The binder described here covers a patch of the bacterial ribosomal protein bS16 where strands, loops and two helical stretches come together. The patch has a small greasy center, and around it lie many positively charged side chains, which suit acidic partners. The binder is a minibinder of 75 residues, folded as a bundle of short helices. Every structure and every change in binding below is computed by a model; none has been measured.

The target, bS16, has this sequence: MSVSIRLSRMGSNKNAFFRIVVLPTRSRRDGSALETLGYYRPDANPKQAVIDLSKAKQWLKKGAIVSSTVMRLLKMAEKSNTQGDGEVKVVFPSDKTKKAHKERLAAKKKG

The starting binder has this sequence: SEEERNRVADALIDVLLIFYYDGDPEAAYEKFRKLLPGYTKEEAIDMMEEYVSAGKTMEFIDKFAEEALELMAQQ

Folding the sequences together gives this model.
Amino acid sequence: MSVSIRLSRMGSNKNAFFRIVVLPTRSRRDGSALETLGYYRPDANPKQAVIDLSKAKQWLKKGAIVSSTVMRLLKMAEKSNTQGDGEVKVVFPSDKTKKAHKERLAAKKKG
Amino acid sequence: SEEERNRVADALIDVLLIFYYDGDPEAAYEKFRKLLPGYTKEEAIDMMEEYVSAGKTMEFIDKFAEEALELMAQQ
Repeated sequence: MSVSIRLSRMGSNKNAFFRIVVLPTRSRRDGSALETLGYYRPDANPKQAVIDLSKAKQWLKKGAIVSSTVMRLLKMAEKSNTQGDGEVKVVFPSDKTKKAHKERLAAKKKG
Repeated sequence: SEEERNRVADALIDVLLIFYYDGDPEAAYEKFRKLLPGYTKEEAIDMMEEYVSAGKTMEFIDKFAEEALELMAQQ
């Protein structure tokens, strides 16, 4: 069975987000997903991503075609939690990286 | 096509994950420029920062996916 794991855009234009879904590689875009592994809400405050690592890995072993983004989300989830089974909540950094970047730019300006 | 749009959107999501989660603007730019080579590093990084800080990540994805698809269609 050939399947794909990808992000599926959901929600309204003002409240869009992504589900992480397993779909047959052939057809049936508007059919039900074989499985939903999680979601990614990039505009949530705080940002939210949840993915079921064990189920995702099972599909990978079956030869699922996985997008680069889903693969990164899997790796991020693995780093964020050591439980291993079930849904893993990805812990996003605060605005720390953004603040550090601004501080570097400000320092160069004065320097 | 819808498949191309999905691939481009997926790549742009990954760009922003590299930018925001990894905290690596240079790596994010390297991936971004493969889709949209007409932007300088400074322009791309500034746009990523602006959209993410405003909570408009979906707008970033939609806008630049359209631009990338336009370029792909023109070859």

Helix 1 of the binder does much of the work. I13 sits against the target's L7, F18, Y40 and T69, while L17 reaches Y40, R72, L73 and M76. D14 and D22 both form salt bridges with the target's R72, and D10 hydrogen-bonds to S67 and T69. Farther along the chain, K56, T57 and M58 meet the target loop at D43 through their backbones. M58 also covers R9, A16, F18 and P42, and D62 pairs with R9.

The first variant carries the mutation L17A, in the middle of helix 1. It underperforms the starting design in silico, so the start remains the best design so far. L17 fills a mostly greasy spot between Y40, R72, L73 and M76. The model gives no trustworthy placement for A17, so its contacts can't be listed, but alanine is much smaller and probably leaves part of that spot unfilled.

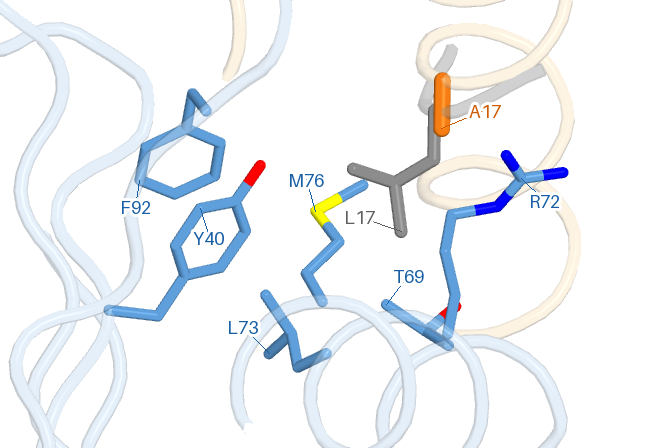
Close-up of L17A near the target's Y40, T69, R72, L73, M76 and F92, with the old side chain in gray, the new one in orange and the target's residues in blue. Here and below, any dashes link polar atoms that lie close in one sampled model; the text goes by what most predictions agree on, which may be fewer bonds.

K56Y changes the loop just before helix 4. This variant is predicted to destabilize the complex, and the start is kept. K56 touches the target through a backbone hydrogen bond to D43, a contact that does not depend directly on the side chain. The variant's pose is too uncertain to show whether that bond survives, so the contacts leave the result unexplained.

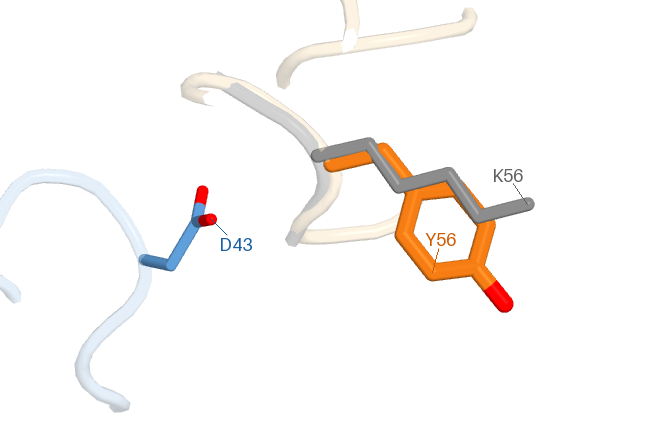
Close-up of K56Y beside the target's D43.

Two mutations on helix 1 come together in the next variant, D14E and D22R. Predicted affinity falls sharply, and the best design so far is unchanged. In the starting design both aspartates form salt bridges with the target's R72. D14E keeps the negative charge on a longer side chain, whereas D22R reverses the charge, and an arginine there would probably repel R72. That is an inference, since the variant has no reliable pose, and the pair cannot be split into separate effects.

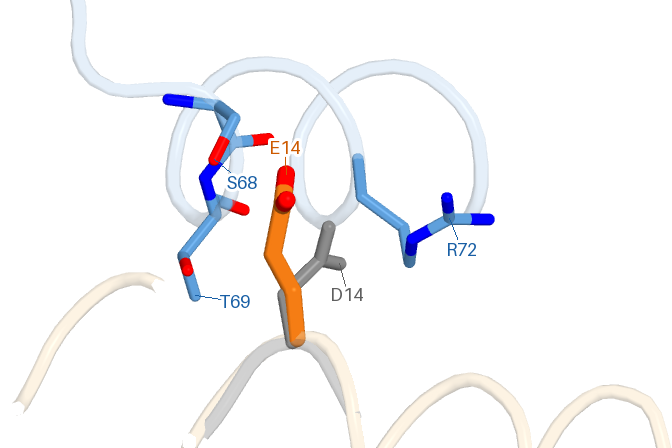
Close-up of D14E, with the variant laid onto the earlier design's pose, near the target's S68, T69 and R72.

L17R returns to the middle of helix 1. The complex is predicted to be strongly destabilized, so this mutation is dropped too. The leucine it replaces lies against Y40, R72, L73 and M76. Again the model cannot place the new side chain with confidence, but a charged arginine is likely a poor match for the greasy residues here, and it brings a second positive charge close to R72.

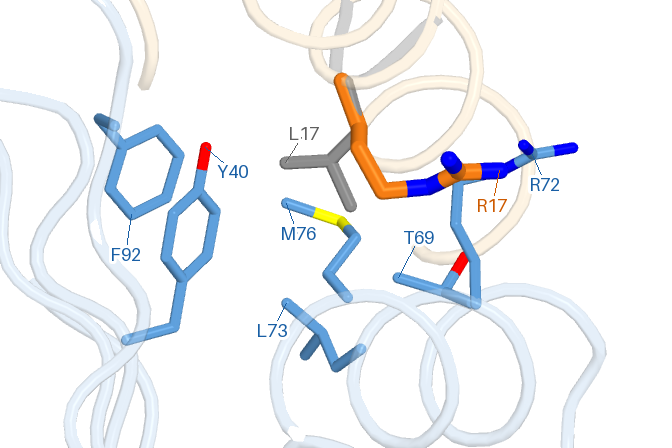
Close-up of L17R, with the variant laid onto the earlier design's pose, near the target's Y40, T69, R72, L73, M76 and F92.

Y20S lies near the end of helix 1. This variant outperforms the start in silico and becomes the best design so far. Y20 rests against the target's K47 and F92. S20 gives up that packing, but hydrogen-bonds to T97 and gains a hydrogen bond between its backbone and that of K96. The neighboring Y21 now also touches K47, S94 and D95, while L17 loses M76 and I18 loses R72. A small polar side chain may simply suit this edge better, leaving the aromatic contacts to Y21.

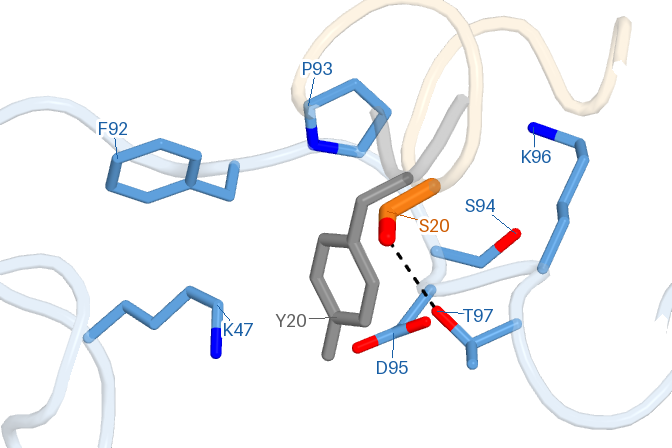
Close-up of Y20S near the target's K47, F92, P93, S94, D95, K96 and T97.

T57R is at the start of helix 4. The prediction barely moves, and the design with S20 stays in place. T57 touches P42 and hydrogen-bonds to D43 through both its backbone and its side chain. R57 keeps P42 and the backbone bond, loses the side-chain bond and forms a salt bridge with D95. Y21 also loses its contact with S94. The new charge pairing may roughly offset what is lost.

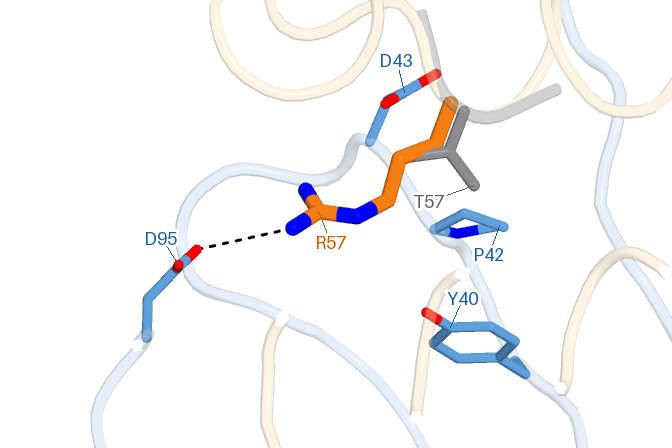
Close-up of T57R near the target's Y40, P42, D43 and D95.

N6D falls in the early part of helix 1. Predicted affinity rises, and this variant becomes the best design so far. N6 makes a single hydrogen bond, to the backbone of the target's R9. D6 keeps it, adds a salt bridge with R6, and both touches and hydrogen-bonds to S8. Nearby, the binder's R7 gains a hydrogen bond to the backbone of T25, and A9 reaches F18. The likeliest reason is charge: aspartate can pair with R6 in a way that neutral asparagine cannot.

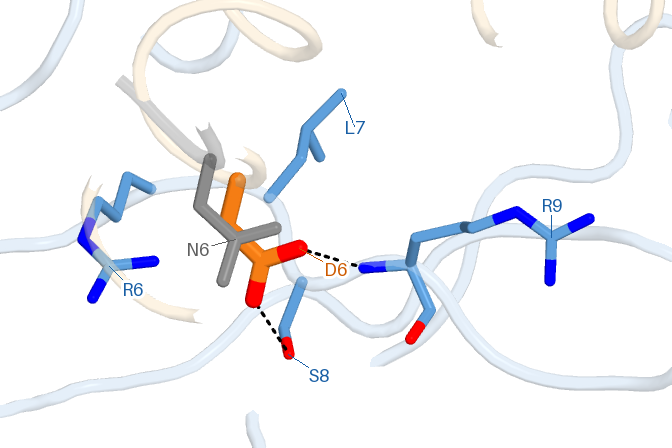
Close-up of N6D near the target's R6, L7, S8 and R9.

The next variant combines I18T, on helix 1, with S53E, at the end of helix 3. It underperforms in silico, and neither mutation is carried forward. I18 only grazes R72, and S53 only grazes T97. Locally both seem to gain: T18 hydrogen-bonds to R72 and E53 packs against T97. Elsewhere, though, D6 loses its contacts with S8 and R9, and the binder's E2 now sits near the target's D30, negative beside negative. Those distant losses may outweigh the local gains, but the two mutations can't be judged apart.

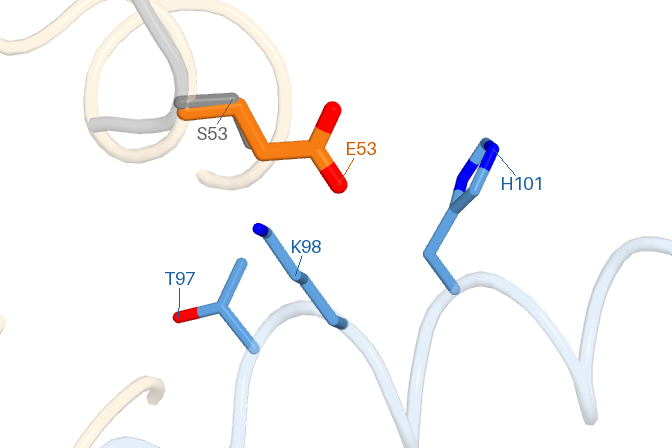
Close-up of S53E near the target's T97, K98 and H101.

K41I is on helix 3, where the lysine lies near the target's R104. The variant is predicted to destabilize the complex, so K41 stays. Removing a positive charge beside an arginine might sound helpful, yet I41 makes no steady contact and the whole binder shifts. L17 regains Y40 and M76, and I18 regains R72, but E3 and D6 both lose their salt bridges with R6. Losing those charge pairs is a plausible cause.

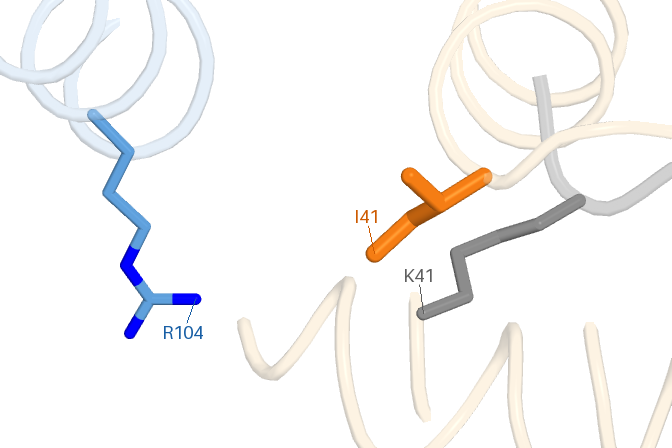
Close-up of K41I near the target's R104.

G23W sits in the loop after helix 1. Predicted affinity falls, and the glycine is kept. G23 lies close to K96 and A100 without really engaging them. W23 does pack against T97 and H101, but the binder moves. L17 and I18 gain contacts, whereas E3 loses its salt bridge with R6 and D6 loses its contacts with S8. The large ring system probably makes room for itself at the expense of the other end of helix 1.

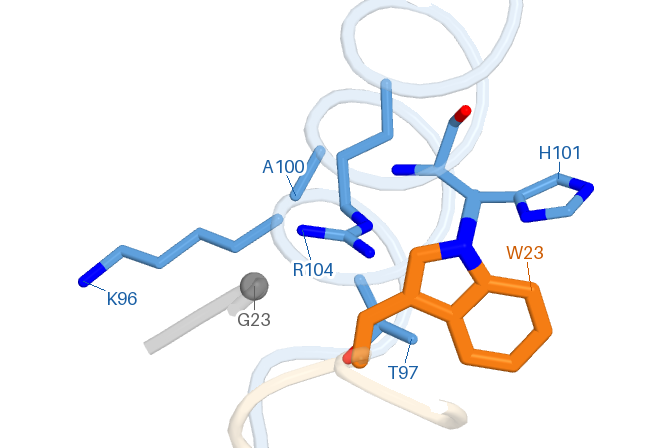
Close-up of G23W near the target's K96, T97, A100, H101 and R104.

I13A, in the middle of helix 1, is paired here with S53E. The variant outperforms its predecessor in silico and becomes the best design so far. I13 touches L7, F18, Y40 and T69; A13 keeps only F18. E53 packs against T97, where serine hardly reached. I18 now meets R72, Y21 meets M76 and M58 meets F17. The smaller alanine may let neighboring side chains settle closer, but the gain belongs to the pair, and no variant tests I13A alone.

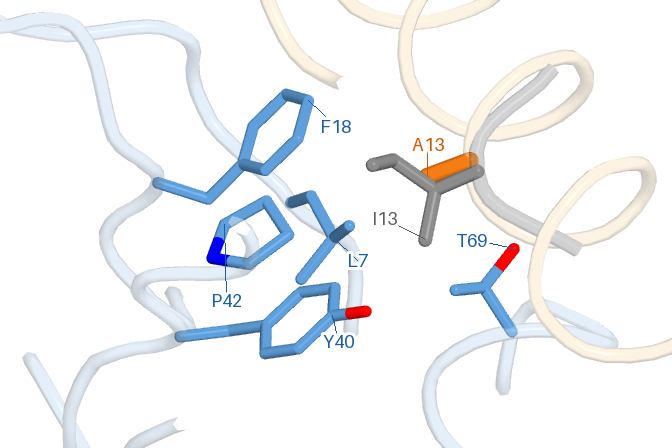
Close-up of I13A near the target's L7, F18, Y40, P42 and T69.

E53D and M58Q affect the end of helix 3 and the start of helix 4. Together they are predicted to weaken binding, so E53 and M58 remain. D53, with its shorter side chain, loses T97. Q58 holds on to A16, F18 and the backbone hydrogen bond to D43, but gives up F17 and P42. A polar glutamine is probably less at home than methionine among these greasy residues, though E53D may share the blame.

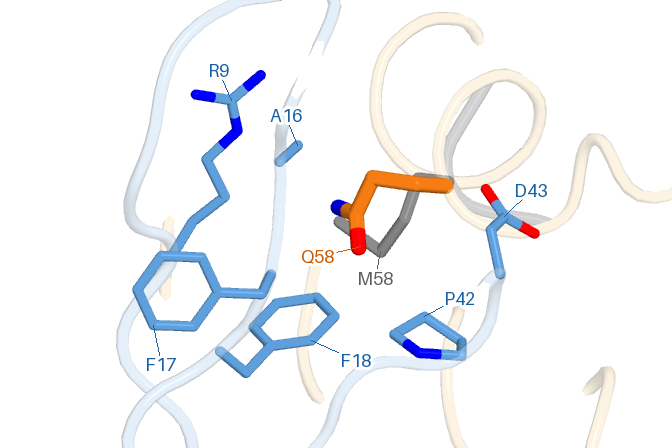
Close-up of M58Q near the target's R9, A16, F17, F18, P42 and D43.

R7H and D10L are both on helix 1. This variant underperforms by a wide margin in silico and is set aside. R7 sits uncomfortably close to the target's R6, but hydrogen-bonds to the backbone of T25; H7 makes no steady contact. L10 still touches L7 and keeps its backbone bond to T69, but the side-chain hydrogen bonds of D10 to L7's backbone, S67 and T69 are gone. Leucine cannot replace them, which may explain much of the drop, although R7H confuses the picture.

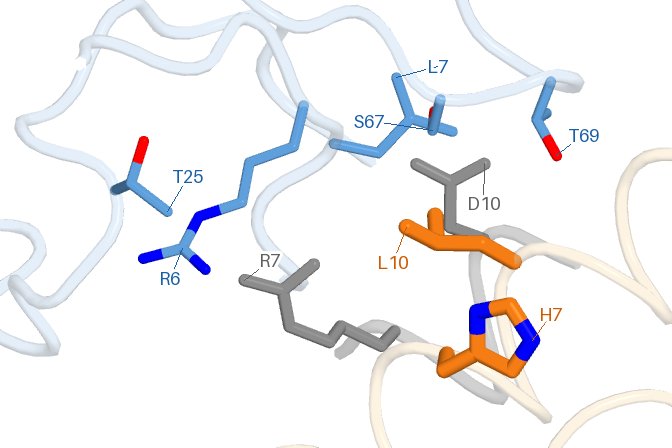
Close-up of R7H and D10L near the target's R6, L7, T25, S67 and T69.

D10N and D62N turn two aspartates, on helices 1 and 4, into their neutral counterparts. The complex is predicted to be strongly destabilized, and both aspartates stay. N10 keeps most of D10's contacts but loses the side-chain bond to T69, and N62 hydrogen-bonds to R9 in place of a salt bridge. E3 also loses its salt bridge with R6. Giving up negative charge against so basic a surface is a likely cause, but the share of each mutation is unknown.

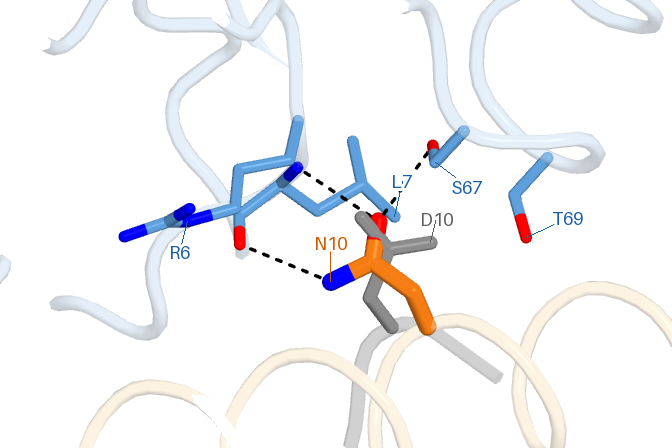
Close-up of D10N near the target's R6, L7, S67 and T69.

M58Y tests the start of helix 4 by itself. Predicted affinity drops steeply, and methionine is retained. Y58 touches R9, A16, F17, F18 and P42, and keeps the backbone hydrogen bond to D43, so its own contacts look healthy. The losses lie on helix 1, where D6 gives up S8 and R9's backbone and A9 gives up F18. Perhaps the bulkier, more rigid ring fits less easily than methionine's flexible chain.

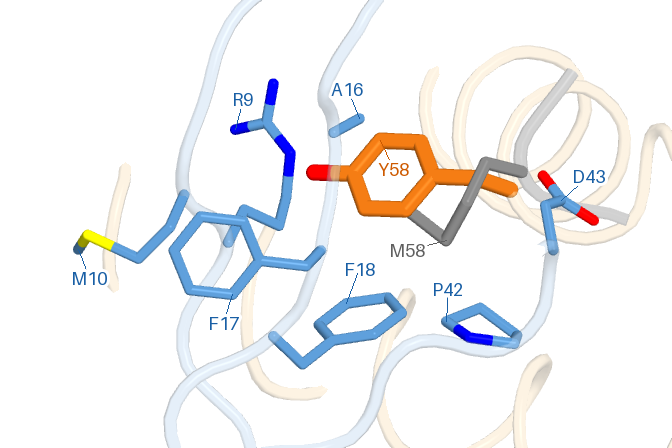
Close-up of M58Y near the target's R9, M10, A16, F17, F18, P42 and D43.

E3T, near the start of helix 1, is combined with D62K on helix 4. The model sees essentially no change, and the best design so far stands. E3 pairs with R6 and hydrogen-bonds to S27, while T3 only skims that region. D62 pairs with R9, while K62 merely comes near it. M58 gains R9 and E53 gains K98, which may compensate. These two salt bridges therefore look less essential than their chemistry suggests, unless the two mutations have opposite effects that cancel.

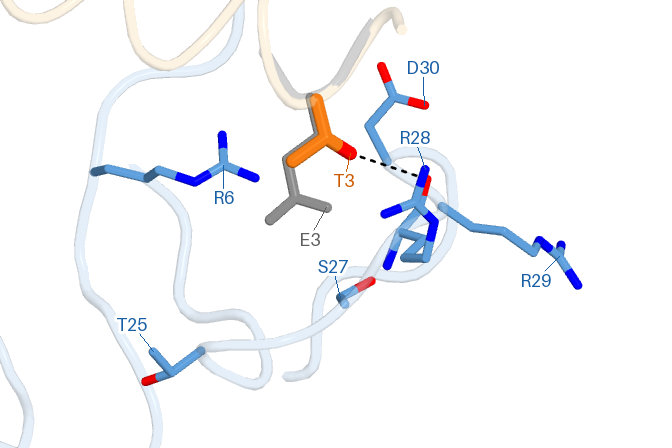
Close-up of E3T near the target's R6, T25, S27, R28, R29 and D30.

The overall best is the design carrying Y20S, N6D, I13A and S53E, with predicted affinity far above the start's: SEEERDRVADALADVLLIFSYDGDPEAAYEKFRKLLPGYTKEEAIDMMEEYVEAGKTMEFIDKFAEEALELMAQQ

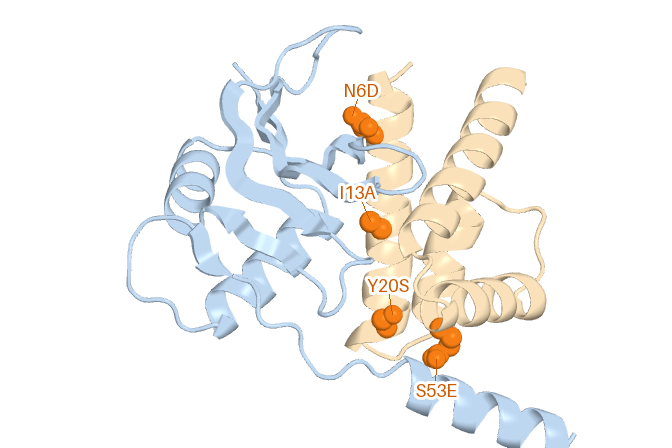
The whole complex, with the target in pale blue, the binder in pale orange and the side chains that differ from the start as orange spheres.

What this target wants, according to the predictions, is a binder whose helix 1 combines acidic residues with a few well-chosen greasy ones. Position 17 needs a sizeable nonpolar side chain, since both alanine and arginine do worse. Position 58 favors methionine: tyrosine fails alone, and glutamine fails alongside E53D. At position 6, aspartate is clearly favored over asparagine, facing R6 and S8. Aspartate also looks valuable at 10, and at 14 and 22 facing R72, though those positions were changed only in pairs.

Position 20 favors a small polar serine, with Y21 supplying the aromatic contacts. Alanine at 13 and glutamate at 53 work well together, but S53E also appears in a weaker variant with I18T, so its own value is open. Position 57 tolerates threonine or arginine, and E3 and D62 may be adjustable. The predictions advise against bulk at G23, and against replacing K41 with isoleucine or K56 with tyrosine. Above all, a new local contact is no guarantee of a better design if it shifts the binder and costs helix 1 its hold on the target.